# Substitutions in a nanobody against a Heliomicrobium DsrE/DsrF-like protein

The target was a DsrE/DsrF-like family protein from Heliomicrobium: MKIIYHVGDMQGWPKVFNSLGGFFQVAPQSFDLLILANGPGVQGLVKTDNPQGDFSPYERLPELVEKGAKILACENALRRNNIDVKDLPAFVSTVSSSIVELAEKQAAGYSYIRA

The starting binder was a nanobody: QVQLQESGGGLVQAGGSLTLSCAVSGLKFSKYAMGWFRQAPGKEREFVAAISSSGGSTYYTDSVKGRFTISRDNAKNTVFLQMNSLKPEDTAVYYCAALLAPGPSRIMNAKDYLYWGQGTQVTVSS

A model of the two together, with the target as the first chain:
Amino acid sequence: MKIIYHVGDMQGWPKVFNSLGGFFQVAPQSFDLLILANGPGVQGLVKTDNPQGDFSPYERLPELVEKGAKILACENALRRNNIDVKDLPAFVSTVSSSIVELAEKQAAGYSYIRA
Amino acid sequence: QVQLQESGGGLVQAGGSLTLSCAVSGLKFSKYAMGWFRQAPGKEREFVAAISSSGGSTYYTDSVKGRFTISRDNAKNTVFLQMNSLKPEDTAVYYCAALLAPGPSRIMNAKDYLYWGQGTQVTVSS
């Protein structure tokens, strides 16, 4: 089972955590789960000073990776959001273009889910 | 909750040996690379050694190569640092740390490590 889960904005992150709880319960023993952040969604991949209790995926990203998810960030989105690659968690990989990545993965048999 | 607990530090004469241990709980140990860092008074915390999650790759800072050996026991959730031929410049607080990463490119960067122990003092007298 191959899935690419697309997070294009910050509102997508709570949905990712909610839906993946269900996925991990029913997933086969072997799966390939990619989470691609682009647009403003990349802001969830860095630590922020947000003491007002807004949902912050940053501290919970290790949960996803421990369960087998691979997290990808679009380089164009990082630049537009003024995020240095050095500030990403070590488990986040980058891709040069989110459109190219999404097209290539769907051609390779990944199911697309927009968060 | 995640805990990293170092032990095995102490006072030793130059040329002596020590073995540091770090017991880890509260995480899936086999998913983490493990590192040792050290900090001497008035200096920045520096990379010493790291071992991949599988134990298949090891990394050392130049000043400890050939003298220090990192190893791990995934059945006991423990990482070790064997320190031989100790020198006074090895005197520092030694920290165990855990890194969740897909590959080796970030393994030497302290800021990438998610969890840290409280440290154990190693003092090497001349």

Residues are numbered sequentially along each chain, not by an antibody scheme. All structures and binding effects here were computed, and only experiments could confirm them.

The target site comprised helical residues Pro62, Val65 and Glu66, and a stretch from Val85 to Ser93 that included a loop bearing Ala90 and Phe91. The nanobody met it with two binding loops: CDR1, through Tyr32, and CDR3, through Leu100, Ala101, Arg106, Asp112 and Leu114.

## Tyr32Arg

The binder's Tyr32 packed against the target's Glu66 and hydrogen-bonded to it. Tyr32Arg weakened predicted binding relative to the starting design, which remained the running best. No reliable pose emerged. Arginine can pair with glutamate, but the flat, rigid ring may have mattered more than charge.

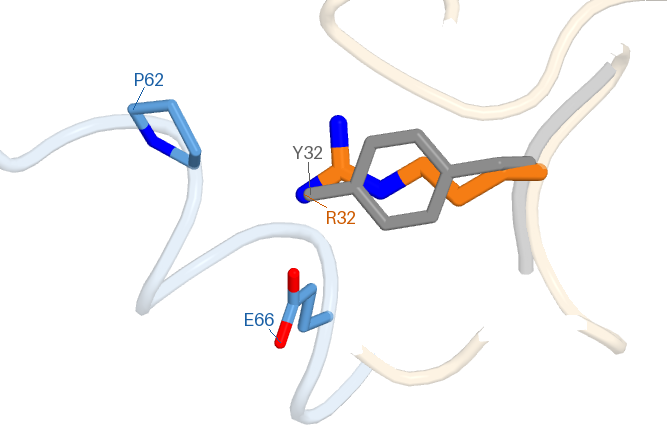
Tyr32Arg laid onto the earlier pose near target Pro62 and Glu66, with the old side chain gray, the new one orange and target residues blue. These views use one predicted model apiece and draw its polar contacts as dashes; the text counts only contacts that most of the models share.

## Lys28Ile

Lys28, in CDR1, only grazed the target's Glu66. The Lys28Ile variant was predicted to bind more tightly and became the running best. Isoleucine packed against Glu66, perhaps because a compact nonpolar group settled against glutamate's carbon stem better than a mobile lysine did.

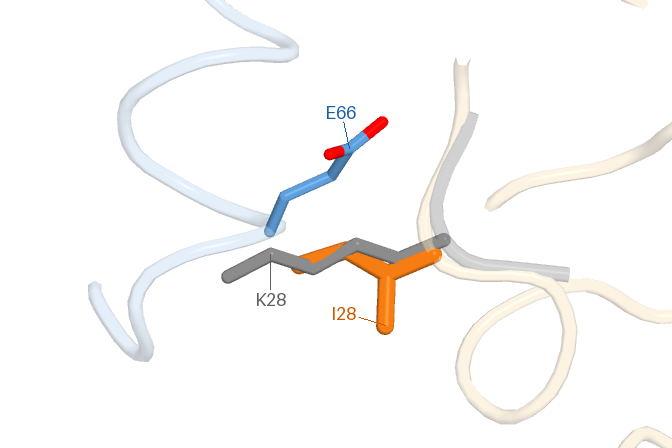
Lys28Ile beside target Glu66.

## Asp112Glu

The binder's Asp112 rested against the target's Ala90. Here Asp112Glu sharply lowered predicted binding and left the pose uncertain. Since the charge was preserved, the extra length was the likely problem.

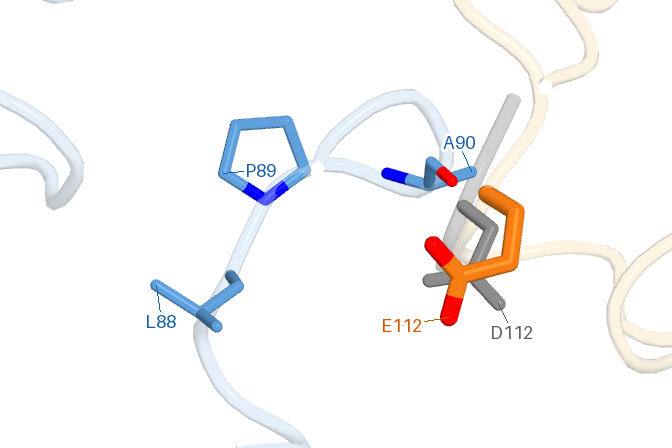
Asp112Glu with target Leu88, Pro89 and Ala90.

## Ala101Val and Pro102Val

In the running best, CDR3's Ala101 contacted the target's Ala90, and Pro102 contacted Phe91. With both changed to valine, modelled binding was far weaker. The binder had no dependable placement, and this variant alone could not separate the two effects.

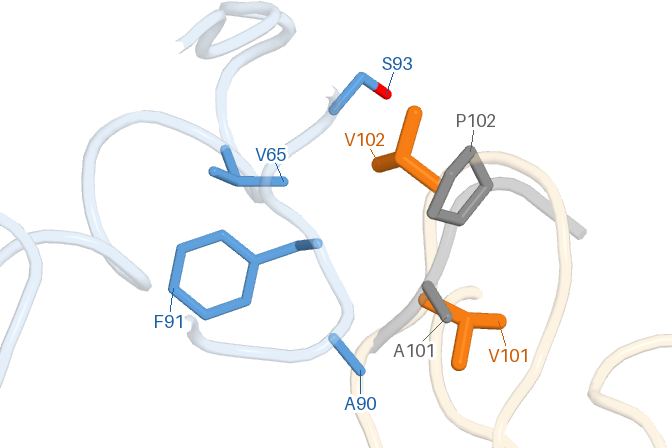
Ala101Val and Pro102Val near target Val65, Ala90, Phe91 and Ser93.

## Ile28Thr, Lys31Arg and Leu100Ile

The binder's Ile28 packed on the target's Glu66, which Lys31 just brushed. Leu100 lay against target Pro62, Val65 and Phe91, and formed a backbone-to-backbone hydrogen bond with Phe91. Given all three substitutions, computed binding dropped steeply, and the pose was unresolved. Isoleucine branches closer to the backbone than leucine and may have fitted poorly, but the other changes could also have contributed.

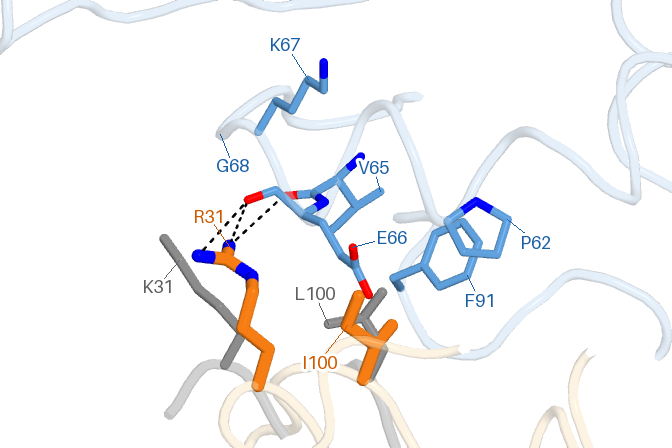
Leu100Ile and Lys31Arg near target Pro62, Val65, Glu66, Lys67, Gly68 and Phe91.

## Ala101Val

This variant changed only Ala101, whose methyl group touched the target's Ala90. The prediction was that Ala101Val would make binding weaker, and no trustworthy pose was found. With the surrounding residues as they then stood, the loop may have struggled to accommodate a branched side chain.

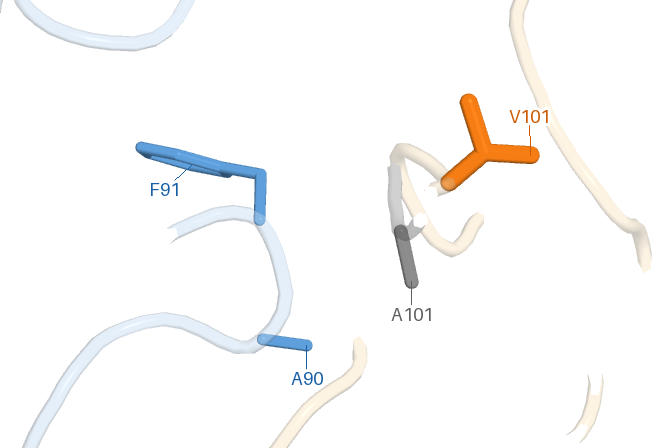
Ala101Val beside target Ala90 and Phe91.

## Leu100Phe

The binder's Leu100 occupied the nonpolar patch formed by target Pro62, Val65 and Phe91. Leu100Phe greatly weakened predicted binding relative to the running best, leaving the arrangement of the complex unclear. Phenylalanine is also hydrophobic, so its size or shape probably caused the loss.

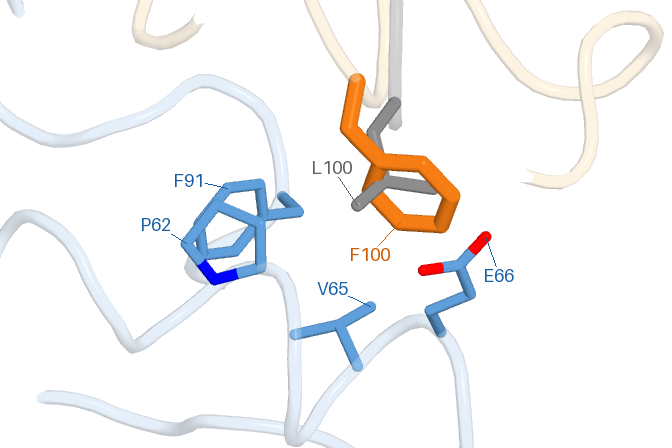
Leu100Phe among target Pro62, Val65, Glu66 and Phe91.

## Pro102Asp

The binder's Pro102 leaned on the target's Phe91. The Pro102Asp variant was expected to bind far less tightly and had no convincing pose. A carboxylate is costly to strip of water and was probably a poor partner for the aromatic ring.

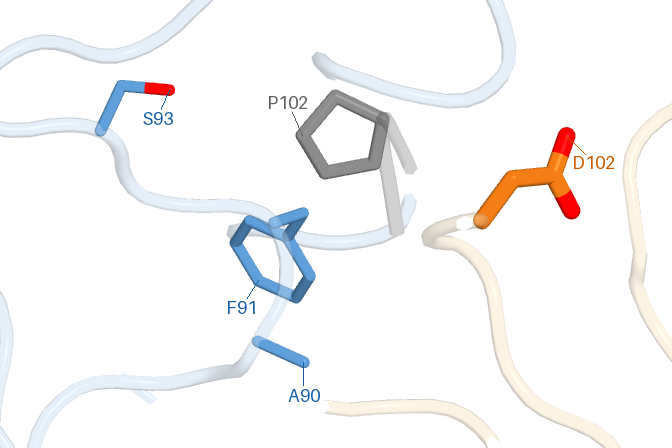
Pro102Asp laid onto the earlier pose near target Ala90, Phe91 and Ser93.

## Leu27Val, Ile28Thr and Asp112Thr

On the binder, Leu27 skimmed the target's Glu66, Ile28 packed against it, and Asp112 met Ala90. Together these substitutions lowered computed binding by a large margin. Without a reliable pose, the cause stayed open, although Asp112 had already proved sensitive to a conservative change.

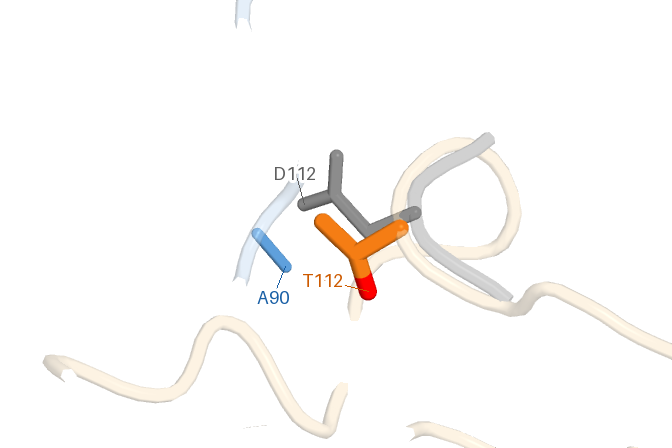
Asp112Thr laid onto the earlier pose beside target Ala90.

## Ile28Val, Pro102Val and Gly103Asp

The binder's Ile28 contacted the target's Glu66 and Pro102 contacted Phe91, while Gly103 had no consistent partner. With these substitutions in place, predicted binding was stronger, and this variant became the running best.

Val28 still packed on Glu66, and Asp103 made no lasting contact. Val102 kept the Phe91 packing and gained a backbone-to-backbone hydrogen bond with the target's Ala90. Replacing proline frees a backbone NH, and valine, unlike the aspartate tried earlier, also preserved a nonpolar surface. That was a plausible explanation, though none of the three substitutions was isolated.

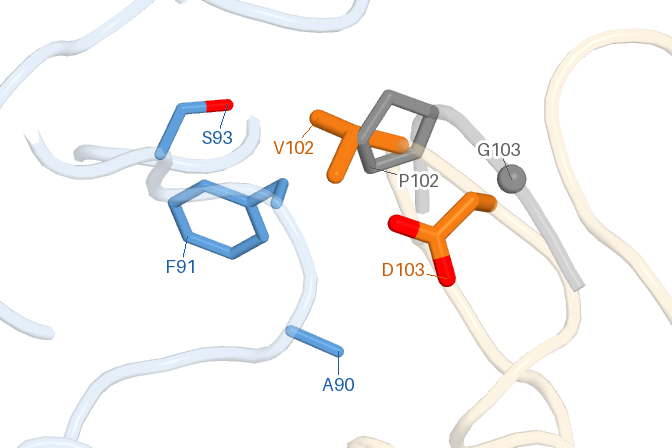
Pro102Val and Gly103Asp near target Ala90, Phe91 and Ser93.

## Leu100Met, Asp112Tyr and Leu114Glu

Within CDR3, Leu100 covered the target's nonpolar patch, Asp112 touched Ala90, and Leu114 packed on Pro62 and Phe91. Given these substitutions, modelled binding fell heavily, with no well-defined pose. Charge beside the patch or bulk beside Ala90 could each have added to any cost of methionine.

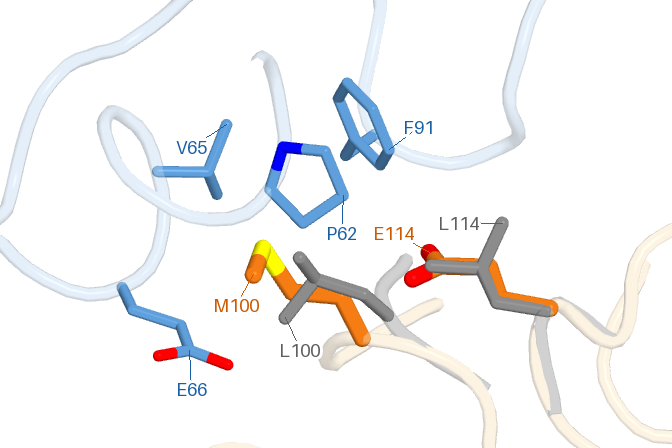
Leu100Met and Leu114Glu laid onto the earlier pose near target Pro62, Val65, Glu66 and Phe91.

## Tyr32Phe and Leu100Ile

The binder's Tyr32 hydrogen-bonded to the target's Glu66, and Leu100 sat in the neighboring patch. This pair was predicted to make binding much weaker, and the pose was uncertain. Phenylalanine lacks tyrosine's hydroxyl and isoleucine reshapes the packing surface, so either could have been responsible.

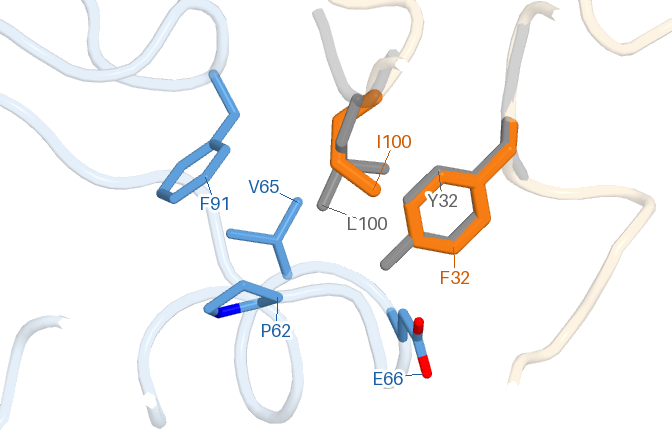
Tyr32Phe and Leu100Ile laid onto the earlier pose near target Pro62, Val65, Glu66 and Phe91.

## Leu100Gln, Ala101Trp and Leu114Phe

The binder's Leu100 and Leu114 shared the target's Pro62 and Phe91, while Ala101 touched Ala90. Replacing all three severely weakened computed binding relative to the running best. No credible pose remained. A polar amide and two large rings probably suited this close nonpolar packing poorly, but their contributions could not be separated.

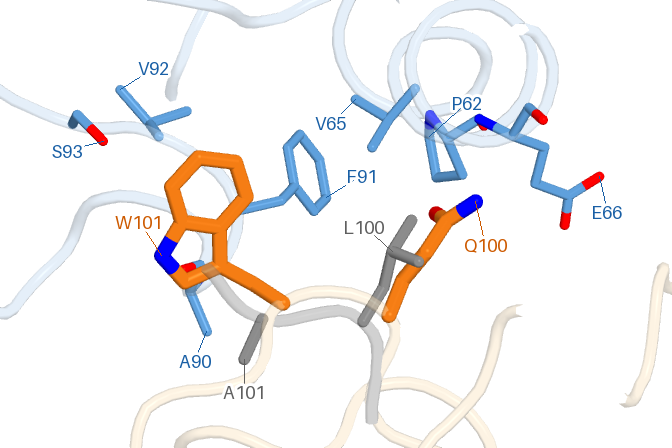
Leu100Gln and Ala101Trp laid onto the earlier pose near target Pro62, Val65, Glu66, Ala90, Phe91, Val92 and Ser93.

## Leu27Gly and Val28His

In CDR1, Leu27 made only glancing contact with the target's Glu66, and Val28 packed against it. This variant was predicted to bind about as tightly as the running best, which was retained. Gly27 and His28 both merely brushed Glu66, suggesting that packing at this edge was dispensable in this design.

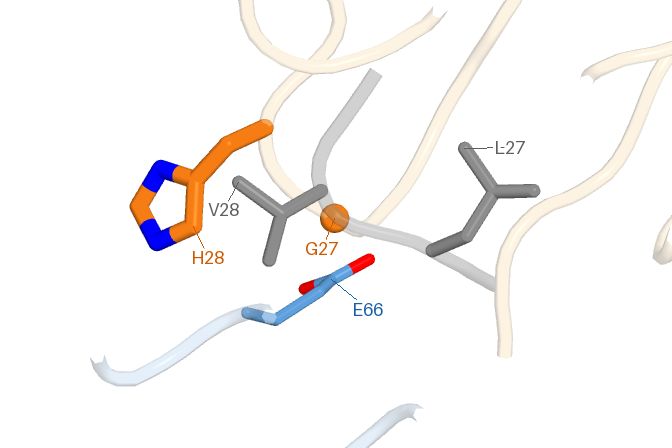
Leu27Gly and Val28His beside target Glu66.

## Leu100Met

The binder's Leu100, with its Pro62, Val65 and Phe91 contacts on the target, was now replaced alone. Here Leu100Met lowered predicted binding and was not kept. Methionine packed on Val65, Glu66 and Phe91, but lost Pro62 and the backbone bond to Phe91. The binder's Val28 gained a backbone hydrogen bond to Glu66, which apparently did not compensate. The unbranched chain seemed to sit differently in a patch better matched to leucine.

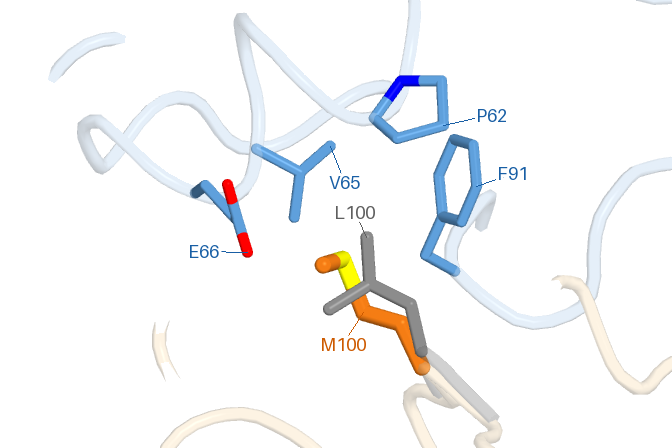
Leu100Met among target Pro62, Val65, Glu66 and Phe91.

## Leu99Ile and Ala101Val

In CDR3, Leu99 scarcely reached the target's Ala90, while Ala101 packed on it. With both substitutions in place, predicted binding was stronger, making this the running best. Ile99 and Val101 both packed on Ala90.

Ala101Val had been unfavorable earlier, both alone and with Pro102Val. It now had Ile99 and Asp103 nearby, as well as Val28 in CDR1, so its effect may have depended on context. Alternatively, Ile99 may have outweighed a continuing cost.

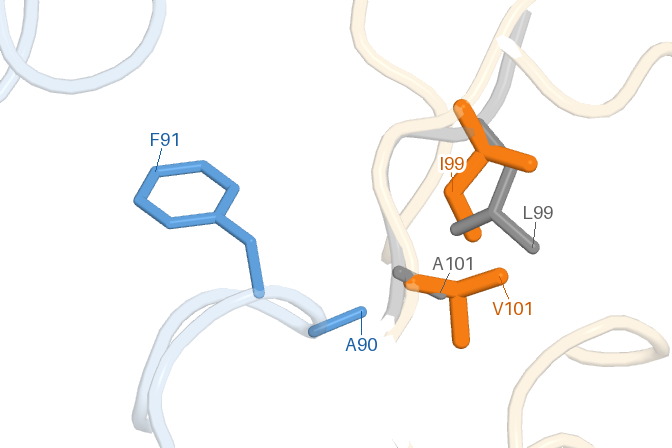
Leu99Ile and Ala101Val beside target Ala90 and Phe91.

## The final design

That last variant was the best overall: QVQLQESGGGLVQAGGSLTLSCAVSGLVFSKYAMGWFRQAPGKEREFVAAISSSGGSTYYTDSVKGRFTISRDNAKNTVFLQMNSLKPEDTAVYYCAAILVVDPSRIMNAKDYLYWGQGTQVTVSS

It differed from the start by Lys28Val, Leu99Ile, Ala101Val, Pro102Val and Gly103Asp. Its predicted binding was far stronger, and its interface was modelled with confidence.

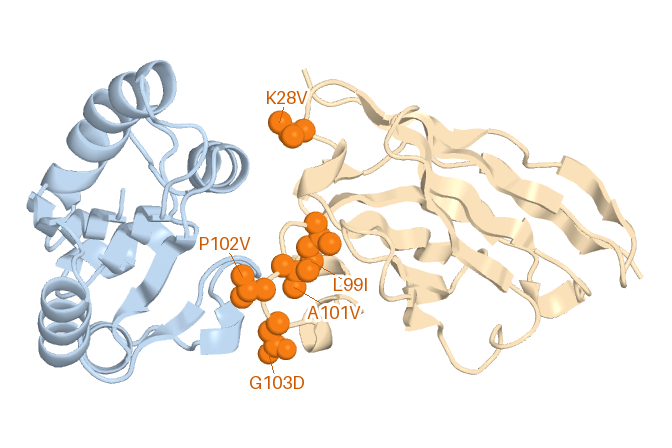
The final complex, with the target pale blue, the binder pale orange and side chains that differ from the start as orange spheres.

## What this target wants from a binder

The predictions favored a CDR3 that fitted closely against the target's Pro62, Val65, Ala90 and Phe91. Leucine suited binder position 100 better than methionine or phenylalanine, and Leu114 shared its patch. Branched nonpolar residues at 99, 101 and 102 worked together, although Val101 appeared in an improved design only alongside Ile99 and Asp103. Backbone hydrogen bonds joined binder positions 100 and 102 to target Phe91 and Ala90.

Around that core, the favored design kept Asp112 against Ala90, Arg106 bonded to the backbone of target Lys86 and Leu88, and Lys111 bonded to that of Lys86. The latter two binder residues were never varied. At the target's Glu66, the predictions favored Tyr32 for packing and hydrogen bonding, with a compact nonpolar residue at 28 helpful but not essential.

They argued against arginine at 32, aspartate at 102, a longer acid at 112 and, less certainly, large rings or polar groups within the nonpolar core.